# Mutations in a nanobody designed against the copper chaperone PCu(A)C

Target, PCu(A)C from Simiduia (possibly a single domain): MILRSGLLLGLLWSSWLSAEMLVSDAWARESVPGTNTSALFATIENTERKATQLVAVVVDGVDKAELHAHNEEGGMMRMRRVTGVSVAGRSSVTLAPGGYHVMLFQLRQPLKAGTELPVEFKFSNGEKVKAVARVLSPADAMPHHNH

Starting nanobody (VHH, 126 residues): QVQLQESGGGLVQAGGSLRLSCAASGNIFNILLMGWYRQAPGKERELVASIAFFGPTKYADSVKGRFTISRDNAKNTVYLQMNSLKPEDTAVYYCAAARFRDDDIYFGKESSYDYWGQGTQVTVSS

The site comprises strands bearing the target's His70, Met77, Met79, His101 and Met103, together with neighboring loops. The starting binder meets it mainly through CDR2 and CDR3. Numbering is sequential along each chain and follows no antibody scheme. All structures and binding outcomes here are computational predictions, and none comes from an assay.

## Round 1: F53I

The predicted outcome for F53I, compared with the starting design, is a loss. In CDR2, Phe53 rests against the target's Val32, Thr37, Ser38 and Met103. Isoleucine yields no reliable pose, so its contacts are unknown, but a smaller, branched side chain may cover this patch less well than a flat ring.

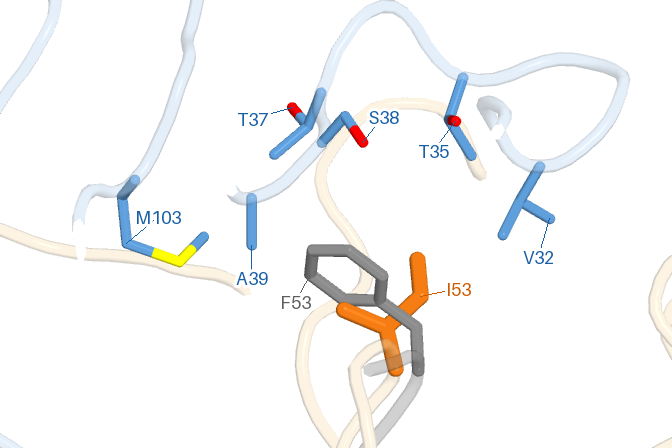
F53I near target Val32, Thr37, Ser38 and Met103, with the old side chain in gray, the new one in orange and target residues in blue. In every panel, a dashed line is a polar contact in that particular model; some don't hold up in repeat predictions, and the text doesn't count them.

## Round 2: G55E

The binder bearing G55E is predicted to engage the target less tightly than the starting design does. Gly55, in CDR2, only grazes target Arg29. Although glutamate could in principle pair with arginine, the mutant cannot be placed with confidence. The loop may need glycine's small size or backbone freedom.

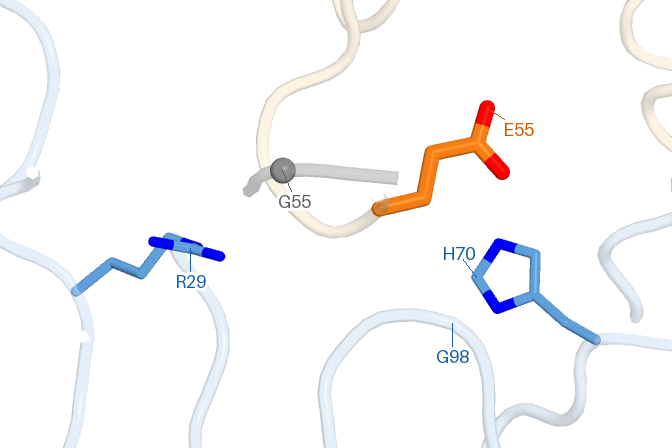
G55E with target Arg29, His70 and Gly98.

## Round 3: F107Y

F107Y is expected to improve binding. Phe107, in CDR3, lies against target His70 and Met77 and shares a backbone hydrogen bond with Met77. Tyrosine preserves these contacts and adds a hydrogen bond to His70, which the binder's Phe54 now also touches. The hydroxyl probably helps by supplying a polar partner without disturbing the ring's fit. F107Y is carried forward.

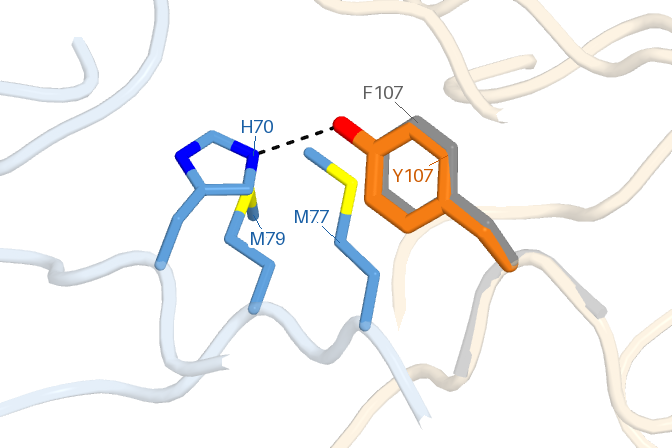
F107Y with target His70, Met77 and Met79.

## Round 4: F100Y

With F100Y, predicted affinity falls below that of the best design so far. Phe100, in CDR3, contacts target His68, Met79 and Phe105. Tyrosine hydrogen-bonds to target Glu66 but retains only Phe105 from that group, and a salt bridge between binder Lys58 and target Glu72 disappears. The new bond apparently does not repay these losses.

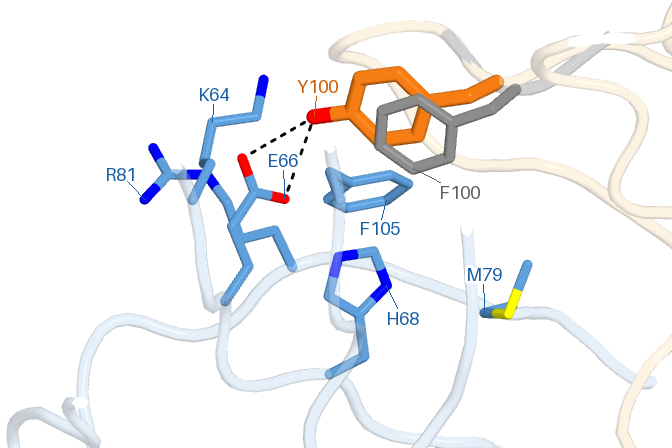
F100Y with target Glu66, His68, Met79 and Phe105.

## Round 5: Y106G

Against the best design so far, the computed outcome for Y106G is a large loss. The CDR3 residue Tyr106 lies across target Met76 and Arg78, both long side chains that suit an aromatic face. Glycine scarcely reaches them, and binder Phe100 loses contact with target Met79. Removing the ring probably sacrifices buried surface and may loosen the loop.

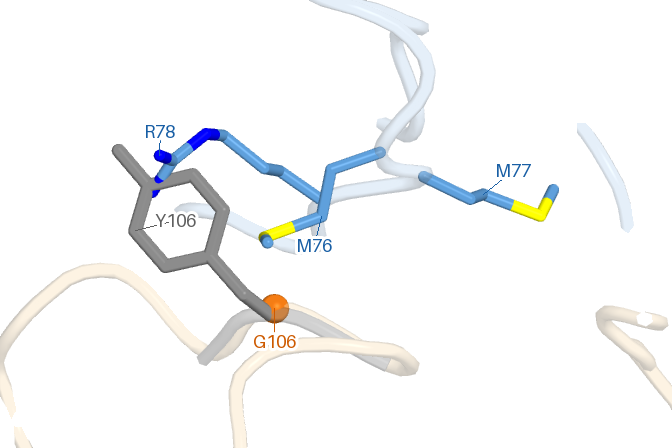
Y106G with target Met76, Met77 and Arg78.

## Round 6: Y107L

The binder bearing Y107L is modelled as engaging the target far less tightly than the best design so far. No dependable pose emerges to compare with tyrosine's contacts at target His70 and Met77. Leucine lacks both the ring and the hydroxyl, which suggests that hydrophobicity alone is insufficient here.

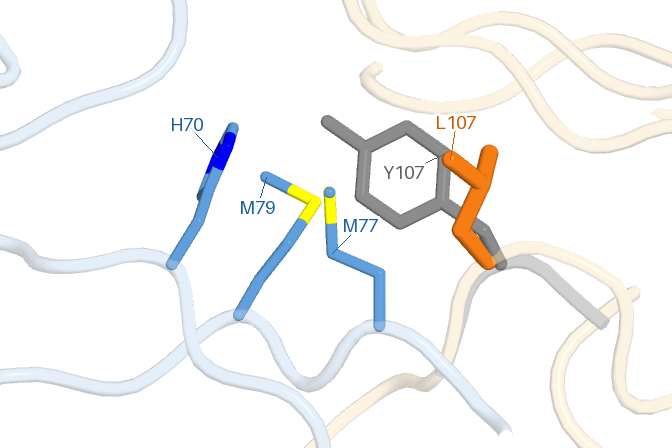
Y107L with target His70, Met77 and Met79.

## Round 7: D103E

D103E is expected to strengthen binding relative to the best design so far. The mutation lengthens a CDR3 side chain while preserving its negative charge. Both aspartate and glutamate make only marginal contact with target Met79, so the contacts do not explain the gain. D103E is retained alongside F107Y.

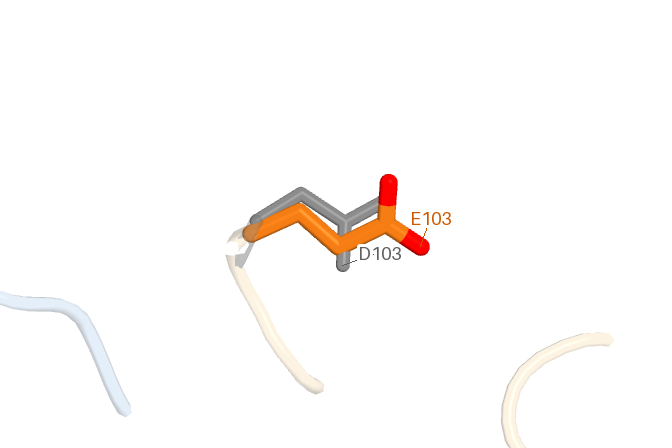
D103E, with no target residue close enough to be drawn.

## Round 8: D104E

For D104E, predicted affinity stays about level with the best design so far. Either acid at this CDR3 position forms a salt bridge with target Arg78 and leans on Arg80, suggesting that charge matters more than length. Binder Glu103 gains a backbone hydrogen bond with target Arg81, and binder Tyr107 reaches Arg78, without evident benefit. Asp104 stays.

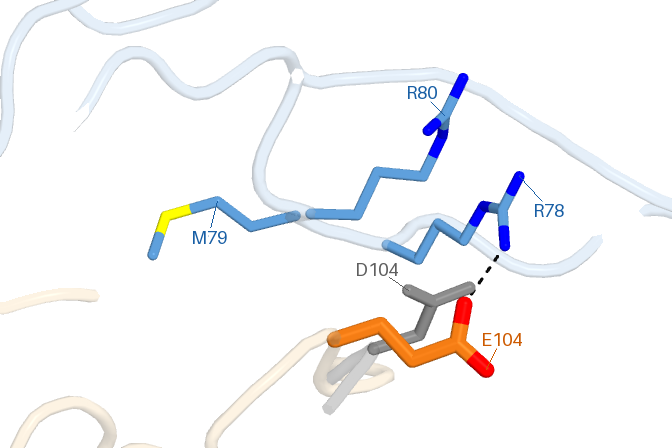
D104E with target Arg78, Met79 and Arg80.

## Round 9: G108V

The predicted result of G108V, set against the best design so far, is a large loss. Gly108, in CDR3, merely brushes target Met76. Valine packs against it and binder Asn30 gains a hydrogen bond to target Thr37, but binder Phe100 leaves target Met79. A side chain that branches so close to the backbone may strain the loop.

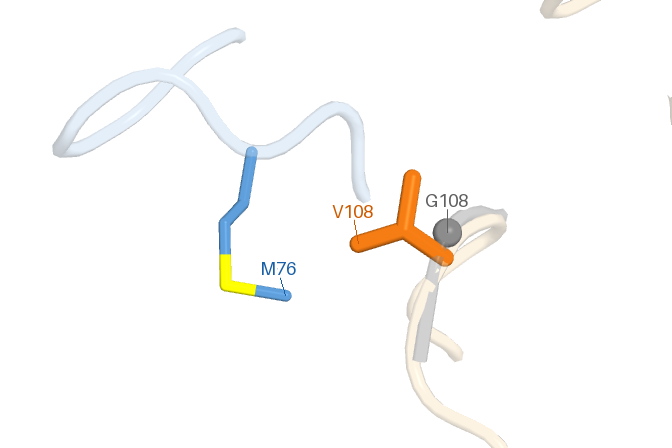
G108V with target Met76.

## Round 10: F54H

The binder bearing F54H is predicted to hold the target much more weakly than the best design so far does. Phe54, in CDR2, nestles among target Ala39, Phe41, His70, Met79, Pro97, His101 and Met103, with its backbone hydrogen-bonded to Arg29. Histidine exchanges all this for a hydrogen bond to His101, and binder Phe53 loses target Val32. The smaller, polar ring appears poorly suited to this largely hydrophobic pocket.

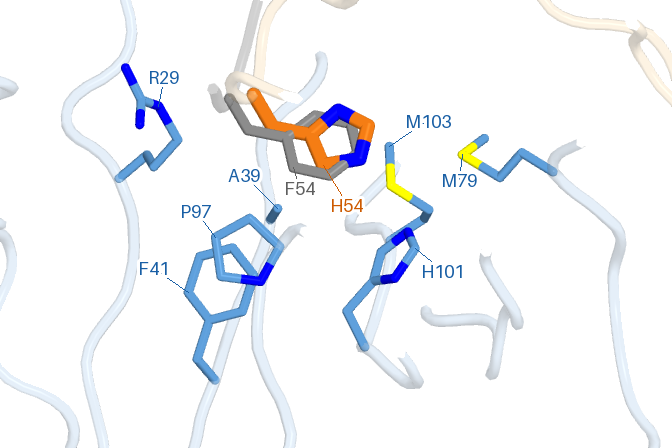
F54H with target Arg29, Ala39, Phe41, Met79, Pro97, His101 and Met103.

## Round 11: G108N

G108N is expected to improve binding over the best design so far. Where glycine hardly meets the target, asparagine packs against Met76 and hydrogen-bonds to the backbone of Gly75 and Met77. Valine also contacts Met76, so the advantage probably comes from the amide's hydrogen bonding, perhaps with an easier fit in the loop. G108N joins F107Y and D103E.

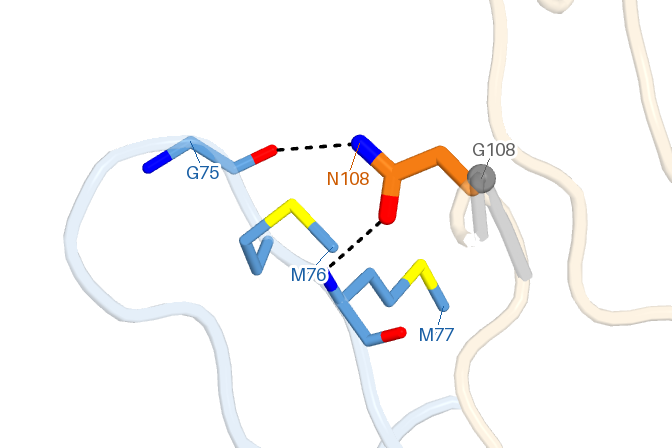
G108N with target Gly75, Met76 and Met77.

## Round 12: F53Y

Predicted affinity with F53Y is diminished relative to the best design so far. Tyrosine keeps phenylalanine's contacts with target Val32, Thr37, Ser38 and Met103 and adds a hydrogen bond to the Ser38 backbone. These contacts do not account for the loss, although burying a hydroxyl may cost more than the bond returns.

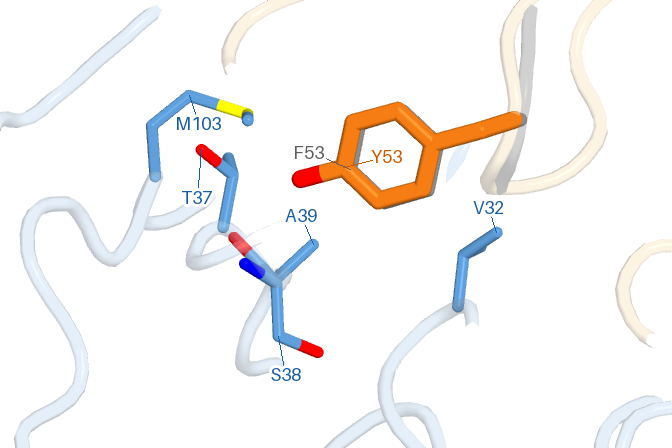
F53Y with target Val32, Thr37, Ser38 and Met103.

## Round 13: Y107W

Compared with the best design so far, the modelled outcome for Y107W is a large loss. Tryptophan maintains the packing against target His70 and Met77 and the backbone bond, but gives up the hydrogen bond to His70. Binder Phe54 loses His70, Phe100 trades target Thr37 for His68, and Ile28 gains target Gly34 and Thr35. These shifts suggest that the larger ring alters how the whole binder sits.

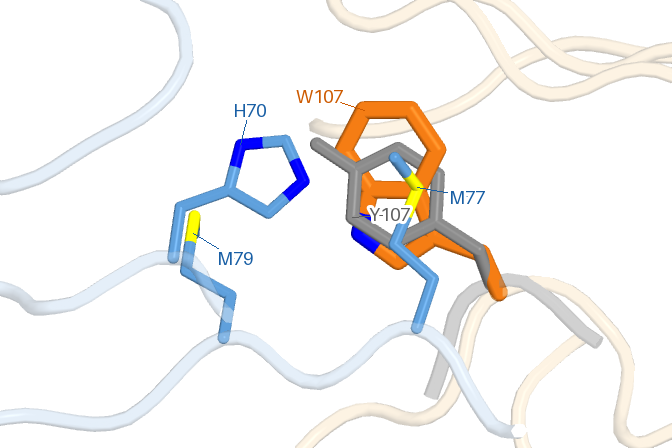
Y107W with target His70, Met77 and Met79.

## Round 14: P56R

The binder bearing P56R is predicted to engage the target far less tightly than the best design so far. Pro56, in CDR2, fits against target His70 and Pro97. Arginine gives no trustworthy pose. Replacing a compact, rigid residue with a long, charged one could crowd the interface or change the loop's shape.

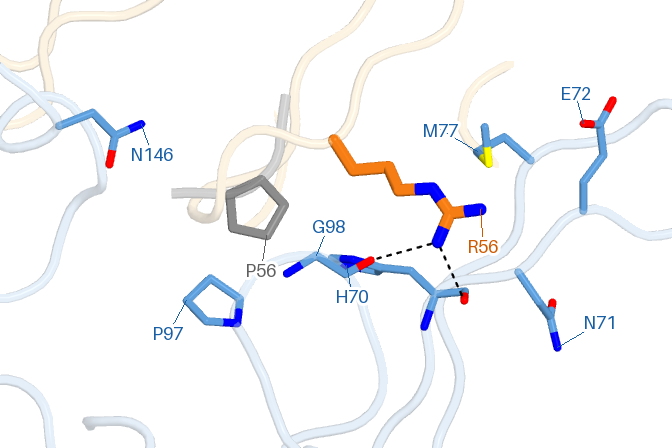
P56R with target His70, Glu72, Met77, Pro97 and Gly98.

## Round 15: G55T

G55T is expected to weaken binding greatly relative to the best design so far. Glycine's glancing contact with target Arg29 gives way to equally faint ones with His70, Pro97 and Gly98. Binder Phe54 loses target Ala39 and its bond to Arg29, forming a backbone bond with Gly98 instead. Binder Phe53 now touches Arg29, and Leu32 moves from target Met79 to Thr37. Together with G55E, this suggests that a side chain here disturbs the seating of CDR2.

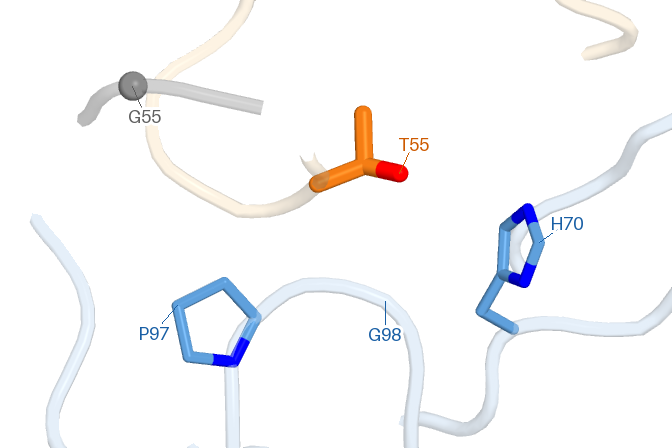
G55T with target His70, Pro97 and Gly98, the old binder being superimposed on the new pose.

## Round 16: N108D

With N108D, computed affinity drops below that of the best design so far. Aspartate retains the contact with target Met76 and the hydrogen bond to the Met77 backbone, but loses the bond to Gly75. A likely reason is that a carboxylate, unlike asparagine's amide, cannot donate a hydrogen bond to a backbone carbonyl.

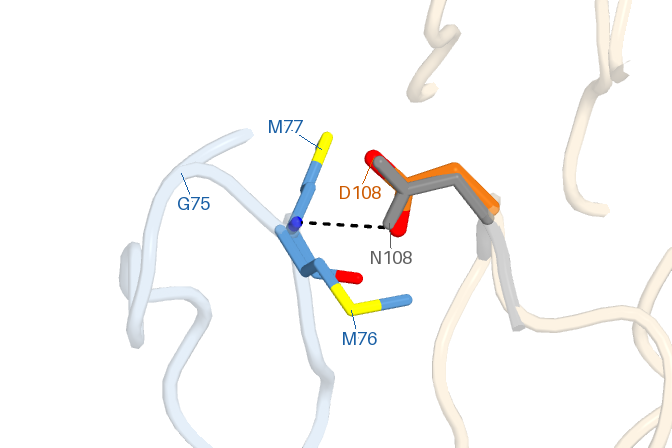
N108D with target Gly75, Met76 and Met77.

## Round 17: F29H

The predicted outcome for F29H, against the best design so far, is essentially no change. In the current pose, either ring at this CDR1 position only skims the target from Gly34 to Thr37, which probably explains the tolerance. The mutation is not adopted.

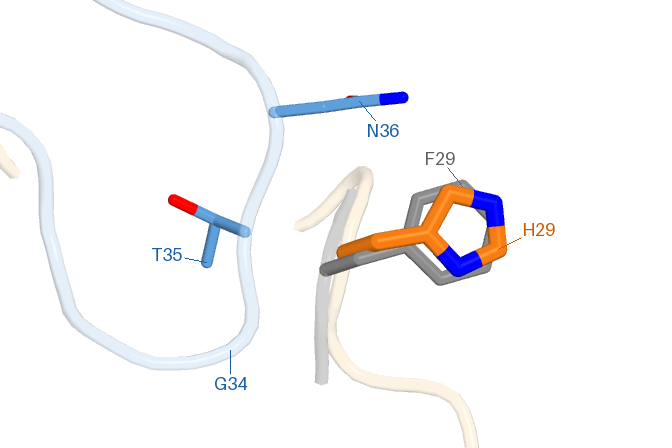
F29H with target Gly34, Thr35 and Asn36.

## The final design and what the target favors

The best design overall is that of round 11, carrying D103E, F107Y and G108N. It has a confidently modelled interface and is predicted to bind far better than the starting nanobody.

Final sequence: QVQLQESGGGLVQAGGSLRLSCAASGNIFNILLMGWYRQAPGKERELVASIAFFGPTKYADSVKGRFTISRDNAKNTVYLQMNSLKPEDTAVYYCAAARFRDEDIYYNKESSYDYWGQGTQVTVSS

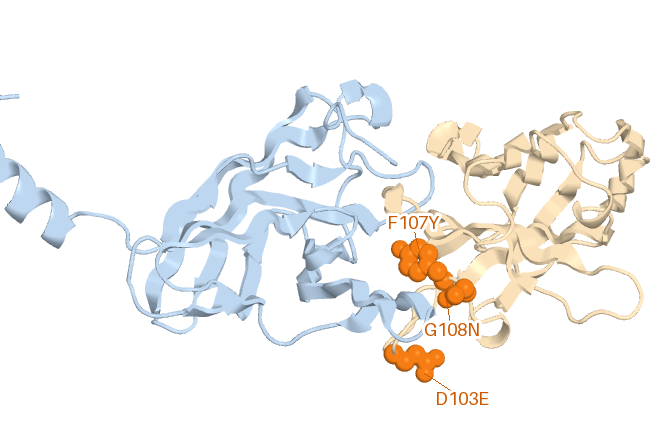
The final complex, with the target in pale blue, the binder in pale orange and side chains that differ from the start as orange spheres.

The predictions favor phenylalanine at binder positions 53, 54 and 100, covering the largely hydrophobic surface around target Met79 and Met103. Phe54 fills the pocket, and its CDR2 neighbors are best left as Gly55 and Pro56.

In CDR3, the backbones of Ile105 and Tyr107 pair with target Met79 and Met77, while the ring of Tyr106 covers Met76 and Arg78. Position 107 favors tyrosine, which both packs against and hydrogen-bonds to target His70, and position 108 favors a neutral amide that can reach the target backbone. Either acid at 104 complements target Arg78, and binder Lys58 pairs with target Glu72. Glutamate is preferred to aspartate at 103, for reasons the contacts leave open.

The predictions argue against more polar rings at 53, 54 and 100, even though each makes a new hydrogen bond. They also disfavor isoleucine at 53, side chains at 55, arginine at 56, loss of the ring at 106, leucine or tryptophan at 107, and valine or aspartate in place of Asn108. Added polar groups appear most useful on this target where they leave the existing packing intact and find a partner at His70 or along the backbone from Gly75 to Met77.